Mutational analysis of a nanobody designed against RNA exonuclease 4-like

The target was a bilaterian RNA exonuclease 4-like protein, or possibly one domain of it: MDCEMVGVGEQGKQSVLARVSLVNQFGNCIYDKYVKPLEPVTDYRTSVSGIRPEDIANGEDFKTVQKEVYDIVSPKNRILVGHALRNDLRVLILDHIIPKSRIRDTAIYFKKMLKGKTPSLKRLTSQLLGANIQCGEHDSVQDAKAAMMLYTMYKKKWSQRKRKLNNQLLNK

The starting binder was a nanobody (VHH): EVQLVESGGGLVQAGESLRLSCAASGSISNIYLMGWYRQPPGKQREGVAAILWFGITSYAESVKGRFAISKANAKNTVYLQMNSLRPEDTAVYYCKVRTPSGEYWGQGTQVTVSS

Backbone model:
């Protein structure tokens, strides 16, 4: 899963959902919707988000998109994969609904593996997949696919790391 | 301009029950989520329970099976039924509402569970 956001409110500071894309485990797009914010957009952030006024004008209702995304990701056997998913889930208002045990965040996993700052999806994709993304405006379908490819490549090690981290948190 | 008023907190013994209420008023248009958070003594605020506008609920693992969130749609009111209370449930409990205009918090209500 990946989201694109636009700015609302004073100086465009508040981020709201403008696009959400989901791909399956093979990287095929299964959901891709633009979302019409209920507040006036004050900053489309087009140079990064790729969102334009016409995308928003024809966008889907937020409640409809939220429910559809929930229905796709809620089955108990599904794992949600993405990069820096906390903000994406927050703008979907699903950040307290989807159990952490069903989330796989490439930003969190590779931050520890690379022993540094939170790595960008662009950097991970270049270094580990040999592919270039985000060479201009972001595309949430492409970004979701890149995150899935990174997860698939490392998922065996990921499962072992996930158990170890959970055991460390439980030792409080 | 949304106002949230919590009630139902107090002092109880371990194993007893409390019911928290939160009434939303003011400029309420579309409510996406209503929920309960708590701040234990000396700790950061943590999520307890939430309910989406289409009725899906979520609970923190520590309260699952003991707490139940519900809402009265006609009154814009959310409830937290807290059963089998433990000393570690002692906290200030906050109501939260998410709307298109943003996120709103109540003043908090103290819940104290004595052993």
């Amino acid at each position: 899963m990946d989201c694109e956001m636009v700015g609302v409110g004073e100086q465009g500071k508040q981020s709201v959902l403008a696009r959400v894309s989901l791909v399956n485990q093979f990287g095929n797009c299964i959901y891709d919707k633009y979302v019409k914010p209920l507040e006036p957009v004050t900053d489309y952030r087009t140079s990064v988000s790729g969102i334009r006024p016409e995308d928003i004008a024809n966008g889907e209702d937020f409640k409809t998109v939220q429910k559809e995304v929930y229905d796709i990701v809620s089955p108990k056997n599904r794992i949600l994969v993405g990069h820096a998913l906390r903000n994406d889930l927050r703008v979907l208002i699903l950040d307290h609904i989807i159990p952490k045990s069903r989330i796989r965040d490439t930003a969190i996993y590779f931050k520890k593996m690379l022993k540094g700052k939170t790595p960008s999806l662009k950097r991970l994709t270049s270094q580990l997949l040999g592919a270039n993304i985000q060479c201009g405006e972001h595309d949430s379908v492409q970004d979701a696919k890149a995150a899935m490819m990174l997860y698939t490549m490392y998922k065996k090690k990921w499962s072992q790391r996930k158990r170890k981290l959970n055991n460390q948190l439980l030792n409080k | 301009e949304v106002q949230l008023v919590e009630s139902g907190g107090g002092l109880v013994q371990a194993g007893e029950s409390l019911r928290l209420s939160c009434a939303a008023s003011g400029s309420i248009s579309n409510i996406y989520l209503m929920g309960w958070y708590r701040q234990p003594p000396g700790k950061q605020r943590e999520g307890v329970a939430a309910i989406l506008w289409f009725g899906i609920t979520s609970y923190a693992e520590s309260v699952k099976g003991r707490f139940a969130i519900s809402k009265a749609n006609a009154k814009n009111t959310v409830y937290l039924q807290m059963n089998s209370l433990r000393p570690e449930d002692t906290a200030v409990y906050y109501c939260k509402v998410r709307t298109p205009s943003g996120e709103y918090w109540g003043q908090g209500t103290q819940v104290t569970v004595s052993s």

The site on the target comprised helical residues (Phe62, Lys63, Gln66, Lys67, Tyr70 and Arg90), strand residues (Val8, Gln14 and Val16) and loop residues (Gly9, Leu38, Glu39 and Ile93 to Ile97). Residues were numbered sequentially along each chain, without an antibody scheme. Every structure and binding outcome described here came from computation rather than experiment. Each design was made from the best one so far, termed the template.

1. The mutation L52F, in the binder's CDR2, was predicted to weaken binding. Neither this design nor the starting nanobody could be placed reliably on the target, so no contacts were available to explain the effect of the larger side chain. Leu52 was retained.

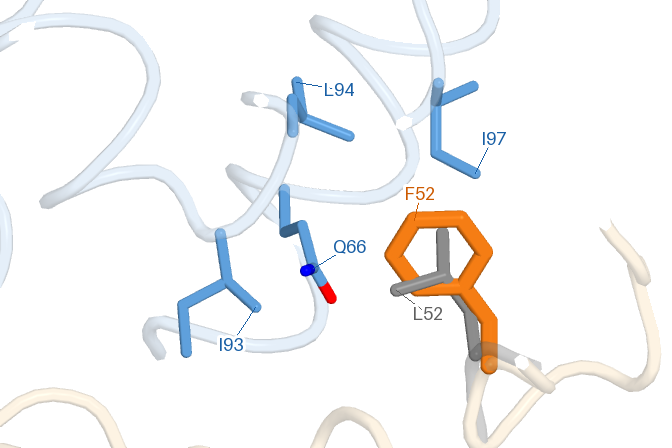
The L52F mutation, with the old side chain in gray, the new one in orange and target residues Gln66, Ile93, Leu94 and Ile97 in blue. Only one of the repeated predictions is pictured each time, with dashes for its possible hydrogen bonds; the text counts only contacts that most of the models share.

2. With F54L, also in CDR2, the nanobody was expected to be a weaker binder. An aromatic ring gave way to a smaller aliphatic group, but the binding geometry remained too uncertain for a structural explanation. The starting sequence stayed as the template.

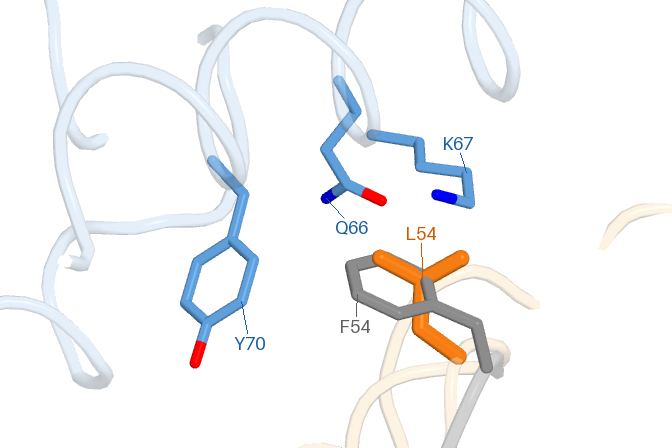
The F54L mutation beside target residues Gln66, Lys67 and Tyr70.

3. Together, N30D in CDR1 and I56V in CDR2 were predicted to strengthen binding. The complex could now be modelled with confidence: binder Asp30 lay against target Lys63 and formed a salt bridge with it, while binder Val56 rested on target Tyr70. Both pairings were chemically reasonable, but neither mutation was tried alone, so the credit could not be divided. Both entered the template.

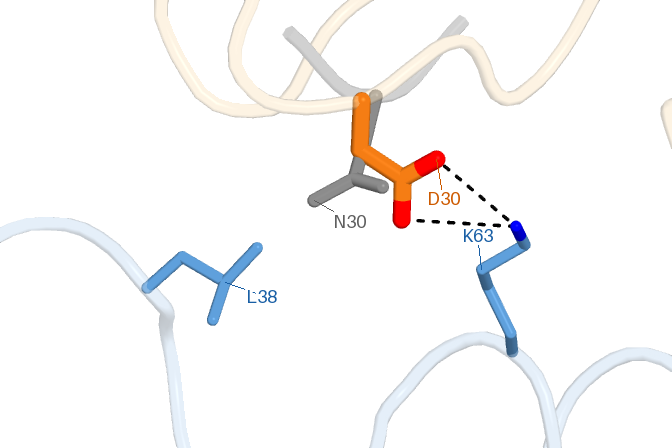
The N30D mutation with Leu38 and Lys63 of the target.

4. The CDR1 pair I28T and Y32Q left predicted binding about the same. Binder position 28 made no persistent contact in either form, and Gln32 touched target Phe62, Lys63 and Ile93 as the tyrosine had, suggesting that the ring was dispensable. Binder Asp30 lost its salt bridge but reached target Leu38, while the binder's Ser29 backbone gained a hydrogen bond to target Lys63 and its Pro100 met target Phe62. Neither mutation was kept.

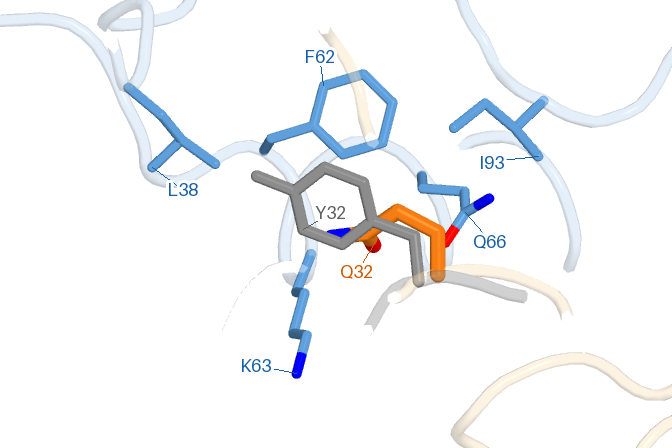
The Y32Q mutation among target residues Leu38, Phe62, Lys63, Gln66 and Ile93.

5. A weaker binder was expected from W53E in CDR2. The tryptophan had lain against target Lys63 and Lys67 and hydrogen-bonded to Gln66, whereas glutamate kept only the Lys63 contact and formed no salt bridge. The broad indole probably suited the long aliphatic stems of these lysines better than a negative charge did. A new contact between binder Phe54 and target Gln66 did not compensate, and Trp53 stayed.

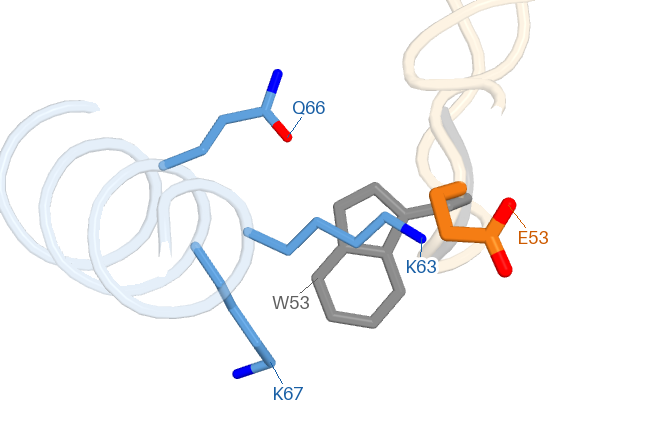
The W53E mutation with target residues Lys63, Gln66 and Lys67.

6. When L52F was tried on the current template, it was predicted to weaken binding greatly. Binder Leu52 had made a hydrophobic contact with target Ile97, and with phenylalanine the complex no longer had a reliable arrangement. The ring may have been too bulky for this position, which would also fit design 1. The mutation was discarded.

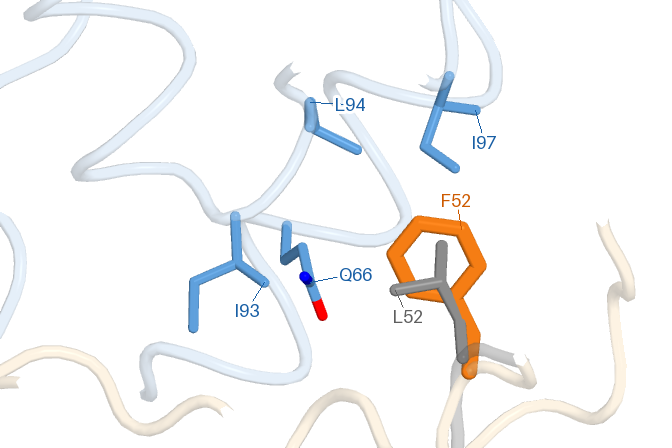
The L52F mutation near target residues Gln66, Ile93, Leu94 and Ile97.

7. The design carrying F54P was expected to be a weaker binder. Binder Phe54 had rested against target Lys67 and Tyr70, but proline made no lasting contact. Binder Trp53 also lost its hydrogen bond to target Gln66, which binder Leu52 now touched. Taken with design 2, this suggested that the aromatic ring mattered, although proline may also have distorted the loop. The template was unchanged.

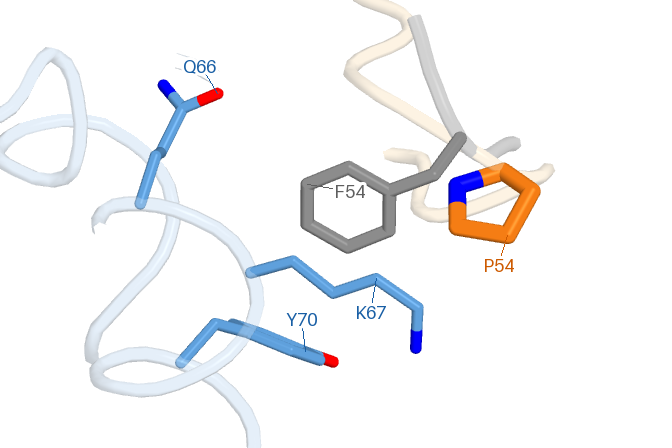
The F54P mutation alongside target residues Gln66, Lys67 and Tyr70.

8. In CDR3, G102R was predicted to strengthen binding. Glycine had made no consistent contact, whereas arginine formed a salt bridge with target Glu39. Binder Pro100 also gained contacts with target Phe62 and Ile93. The long, positively charged side chain plausibly anchored the loop to the acidic residue and helped seat the proline on the hydrophobic surface. Arg102 was carried forward.

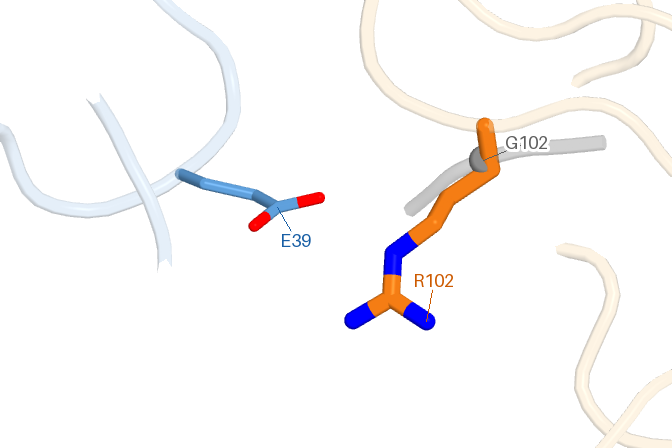
The G102R mutation and target residue Glu39.

9. The nearby mutation P100V gave what was expected to be a much weaker binder. Proline had contacted target Leu38, Phe62 and Ile93; valine kept the first two but exchanged Ile93 for Val16, and binder Trp53 lost contact with target Lys67. These modest shifts did not fully explain so large an effect, and the backbone constraint of proline may have been needed to shape CDR3. Pro100 was retained.

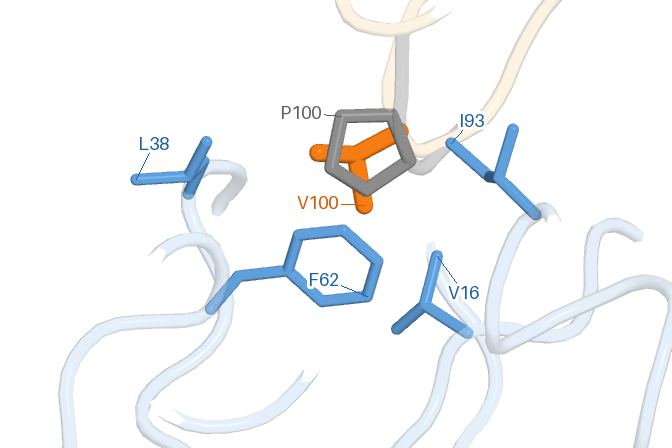
The P100V mutation among target residues Val16, Leu38, Phe62 and Ile93.

10. Back in CDR1, D30M was predicted to weaken binding. Methionine touched target Leu38 but gave up both the packing and the salt bridge that aspartate had made with Lys63. An acidic residue probably suited the surroundings of this lysine better, although design 4 had lost the bridge itself without a net cost. Asp30 remained in the template.

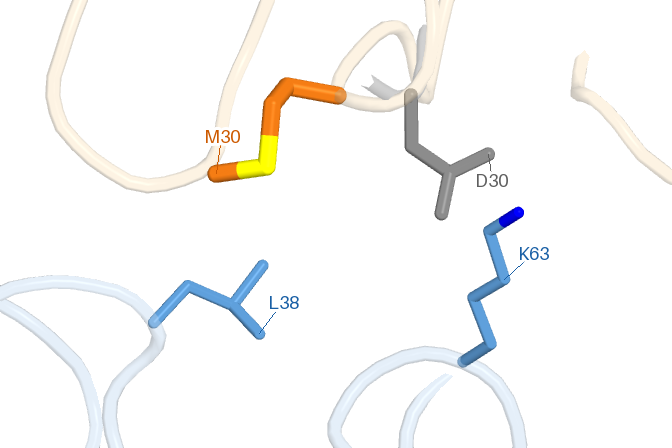
The D30M mutation with target residues Leu38 and Lys63.

11. The CDR3 mutation S101I was expected to yield a weaker binder. Serine had hydrogen-bonded to target Glu39, while isoleucine merely lay against that residue and Val16. The added nonpolar contact apparently did not make up for depriving a charged residue of a polar partner, and the mutation was not adopted.

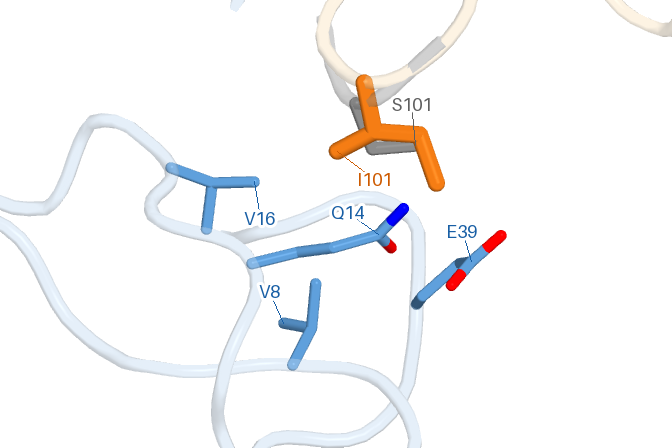
The S101I mutation beside target residues Val8, Gln14, Val16 and Glu39.

12. With Y32A in CDR1, the nanobody was expected to be a stronger binder. Tyrosine had touched target Leu38, Phe62, Lys63 and Ile93, of which alanine kept only Ile93. The backbone of binder Ile31 gained a hydrogen bond to target Lys63, while binder Asp30 left that lysine, and its salt bridge, for Leu38. Binder Pro100 lost its contact with target Ile93. Removing bulk may have let the CDR1 backbone settle against the target in a way that the longer glutamine of design 4 had not. This design became the template.

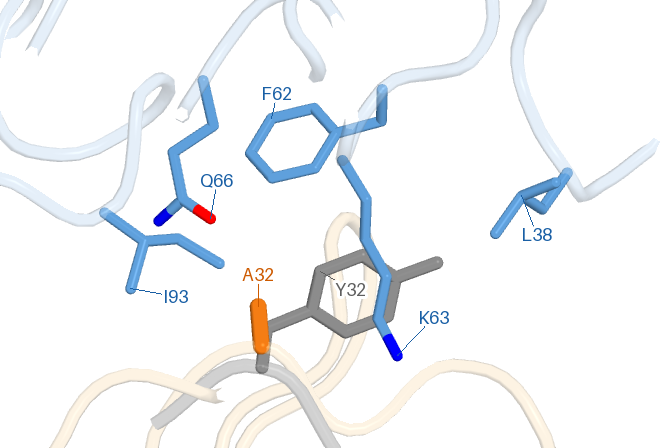
The Y32A mutation among target residues Leu38, Phe62, Lys63, Gln66 and Ile93.

13. Combining D30E in CDR1 with T99D in CDR3 made little difference to predicted binding. Binder Glu30 still touched target Leu38 but came close to the like charge of target Asp61. Binder Asp99 also met Leu38, whereas threonine had only grazed target Ile93, and the binder's Ser29 backbone gained a hydrogen bond to target Lys63. Gains and repulsion may have cancelled, though the mutations were not separated. Neither was kept.

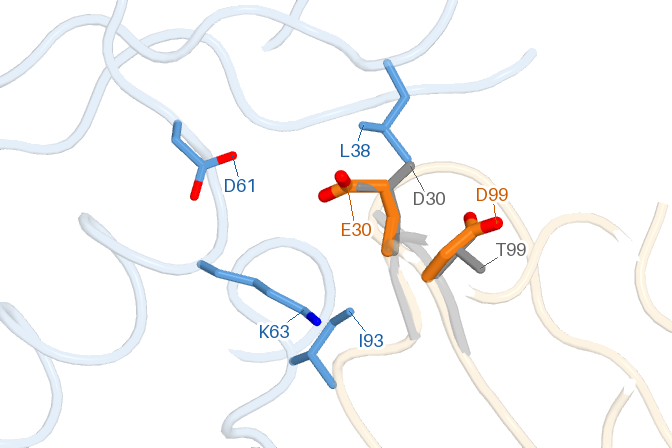
The D30E and T99D mutations with target residues Leu38, Asp61, Lys63 and Ile93.

14. On its own, I28T was predicted to leave binding essentially unchanged. As in design 4, neither side chain engaged the target in a sustained way, which probably explained the indifference. The hydrogen bond from the binder's Ser29 backbone to target Lys63 appeared again without evident benefit, and Ile28 was retained.

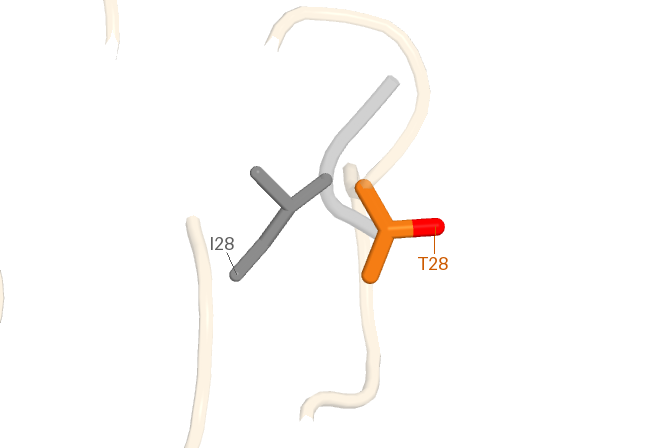
The I28T mutation, with no target residue near enough to be drawn.

15. The pairing of F54L in CDR2 with S101W in CDR3 was predicted to weaken binding severely. Binder Leu54 kept target Lys67 but lost Tyr70, and binder Trp53 lost Lys67. Binder Trp101 preserved the backbone hydrogen bond to target Gln14 and lay against Leu38 and Glu39, but lacked the serine's hydrogen bond to Glu39. Designs 2, 7 and 11 suggested that both mutations could have contributed, in unknown shares. Both were rejected.

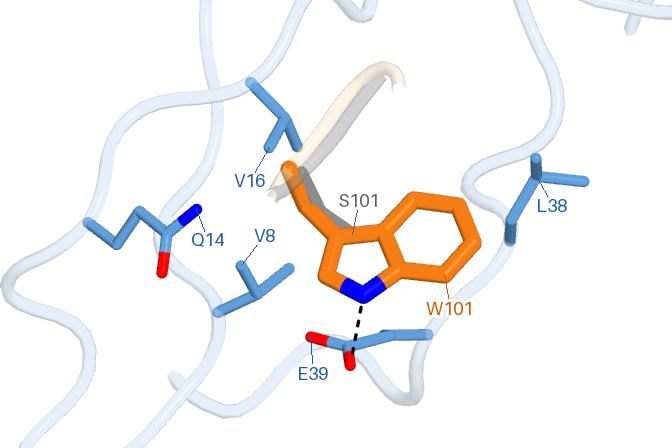
The S101W mutation near target residues Val8, Gln14, Val16, Leu38 and Glu39.

The best overall was design 12, which carried N30D, Y32A, I56V and G102R. Its interface was modelled with confidence, and it was expected to be a far stronger binder than the starting nanobody.

Its sequence was: EVQLVESGGGLVQAGESLRLSCAASGSISDIALMGWYRQPPGKQREGVAAILWFGVTSYAESVKGRFAISKANAKNTVYLQMNSLRPEDTAVYYCKVRTPSREYWGQGTQVTVSS

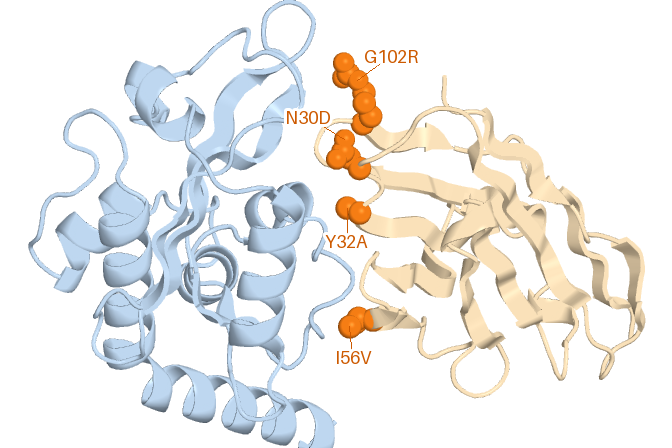
The whole final complex, with the target in pale blue, the binder in pale orange and the side chains that differ from the start as orange spheres.

Across these designs, the predictions favored a CDR2 with aromatic residues facing the target helix: Trp53 against target Lys63, Gln66 and Lys67, and Phe54 against Lys67 and Tyr70. Aliphatic residues flanked them, with binder Leu52 on target Ile97 and binder Val56 on Tyr70. In CDR3 they favored a rigid Pro100 on target Leu38 and Phe62, followed by a small polar Ser101 and a basic Arg102, both engaging target Gln14 and Glu39. In CDR1 they favored an acidic residue at position 30 and a small one at 32, with the backbone bonded to target Lys63, while position 28 tolerated threonine.

Other contacts were never probed by mutation. Binder Leu33 touched target Ile93, binder Ser58 bonded to the backbone of target His96, and binder Arg98 formed a salt bridge with target Asp95. Among the positions that were varied, the predictions argued against removing either CDR2 ring, enlarging Leu52 to phenylalanine, exchanging Pro100 for valine, or placing bulky hydrophobic side chains at binder positions 30 and 101.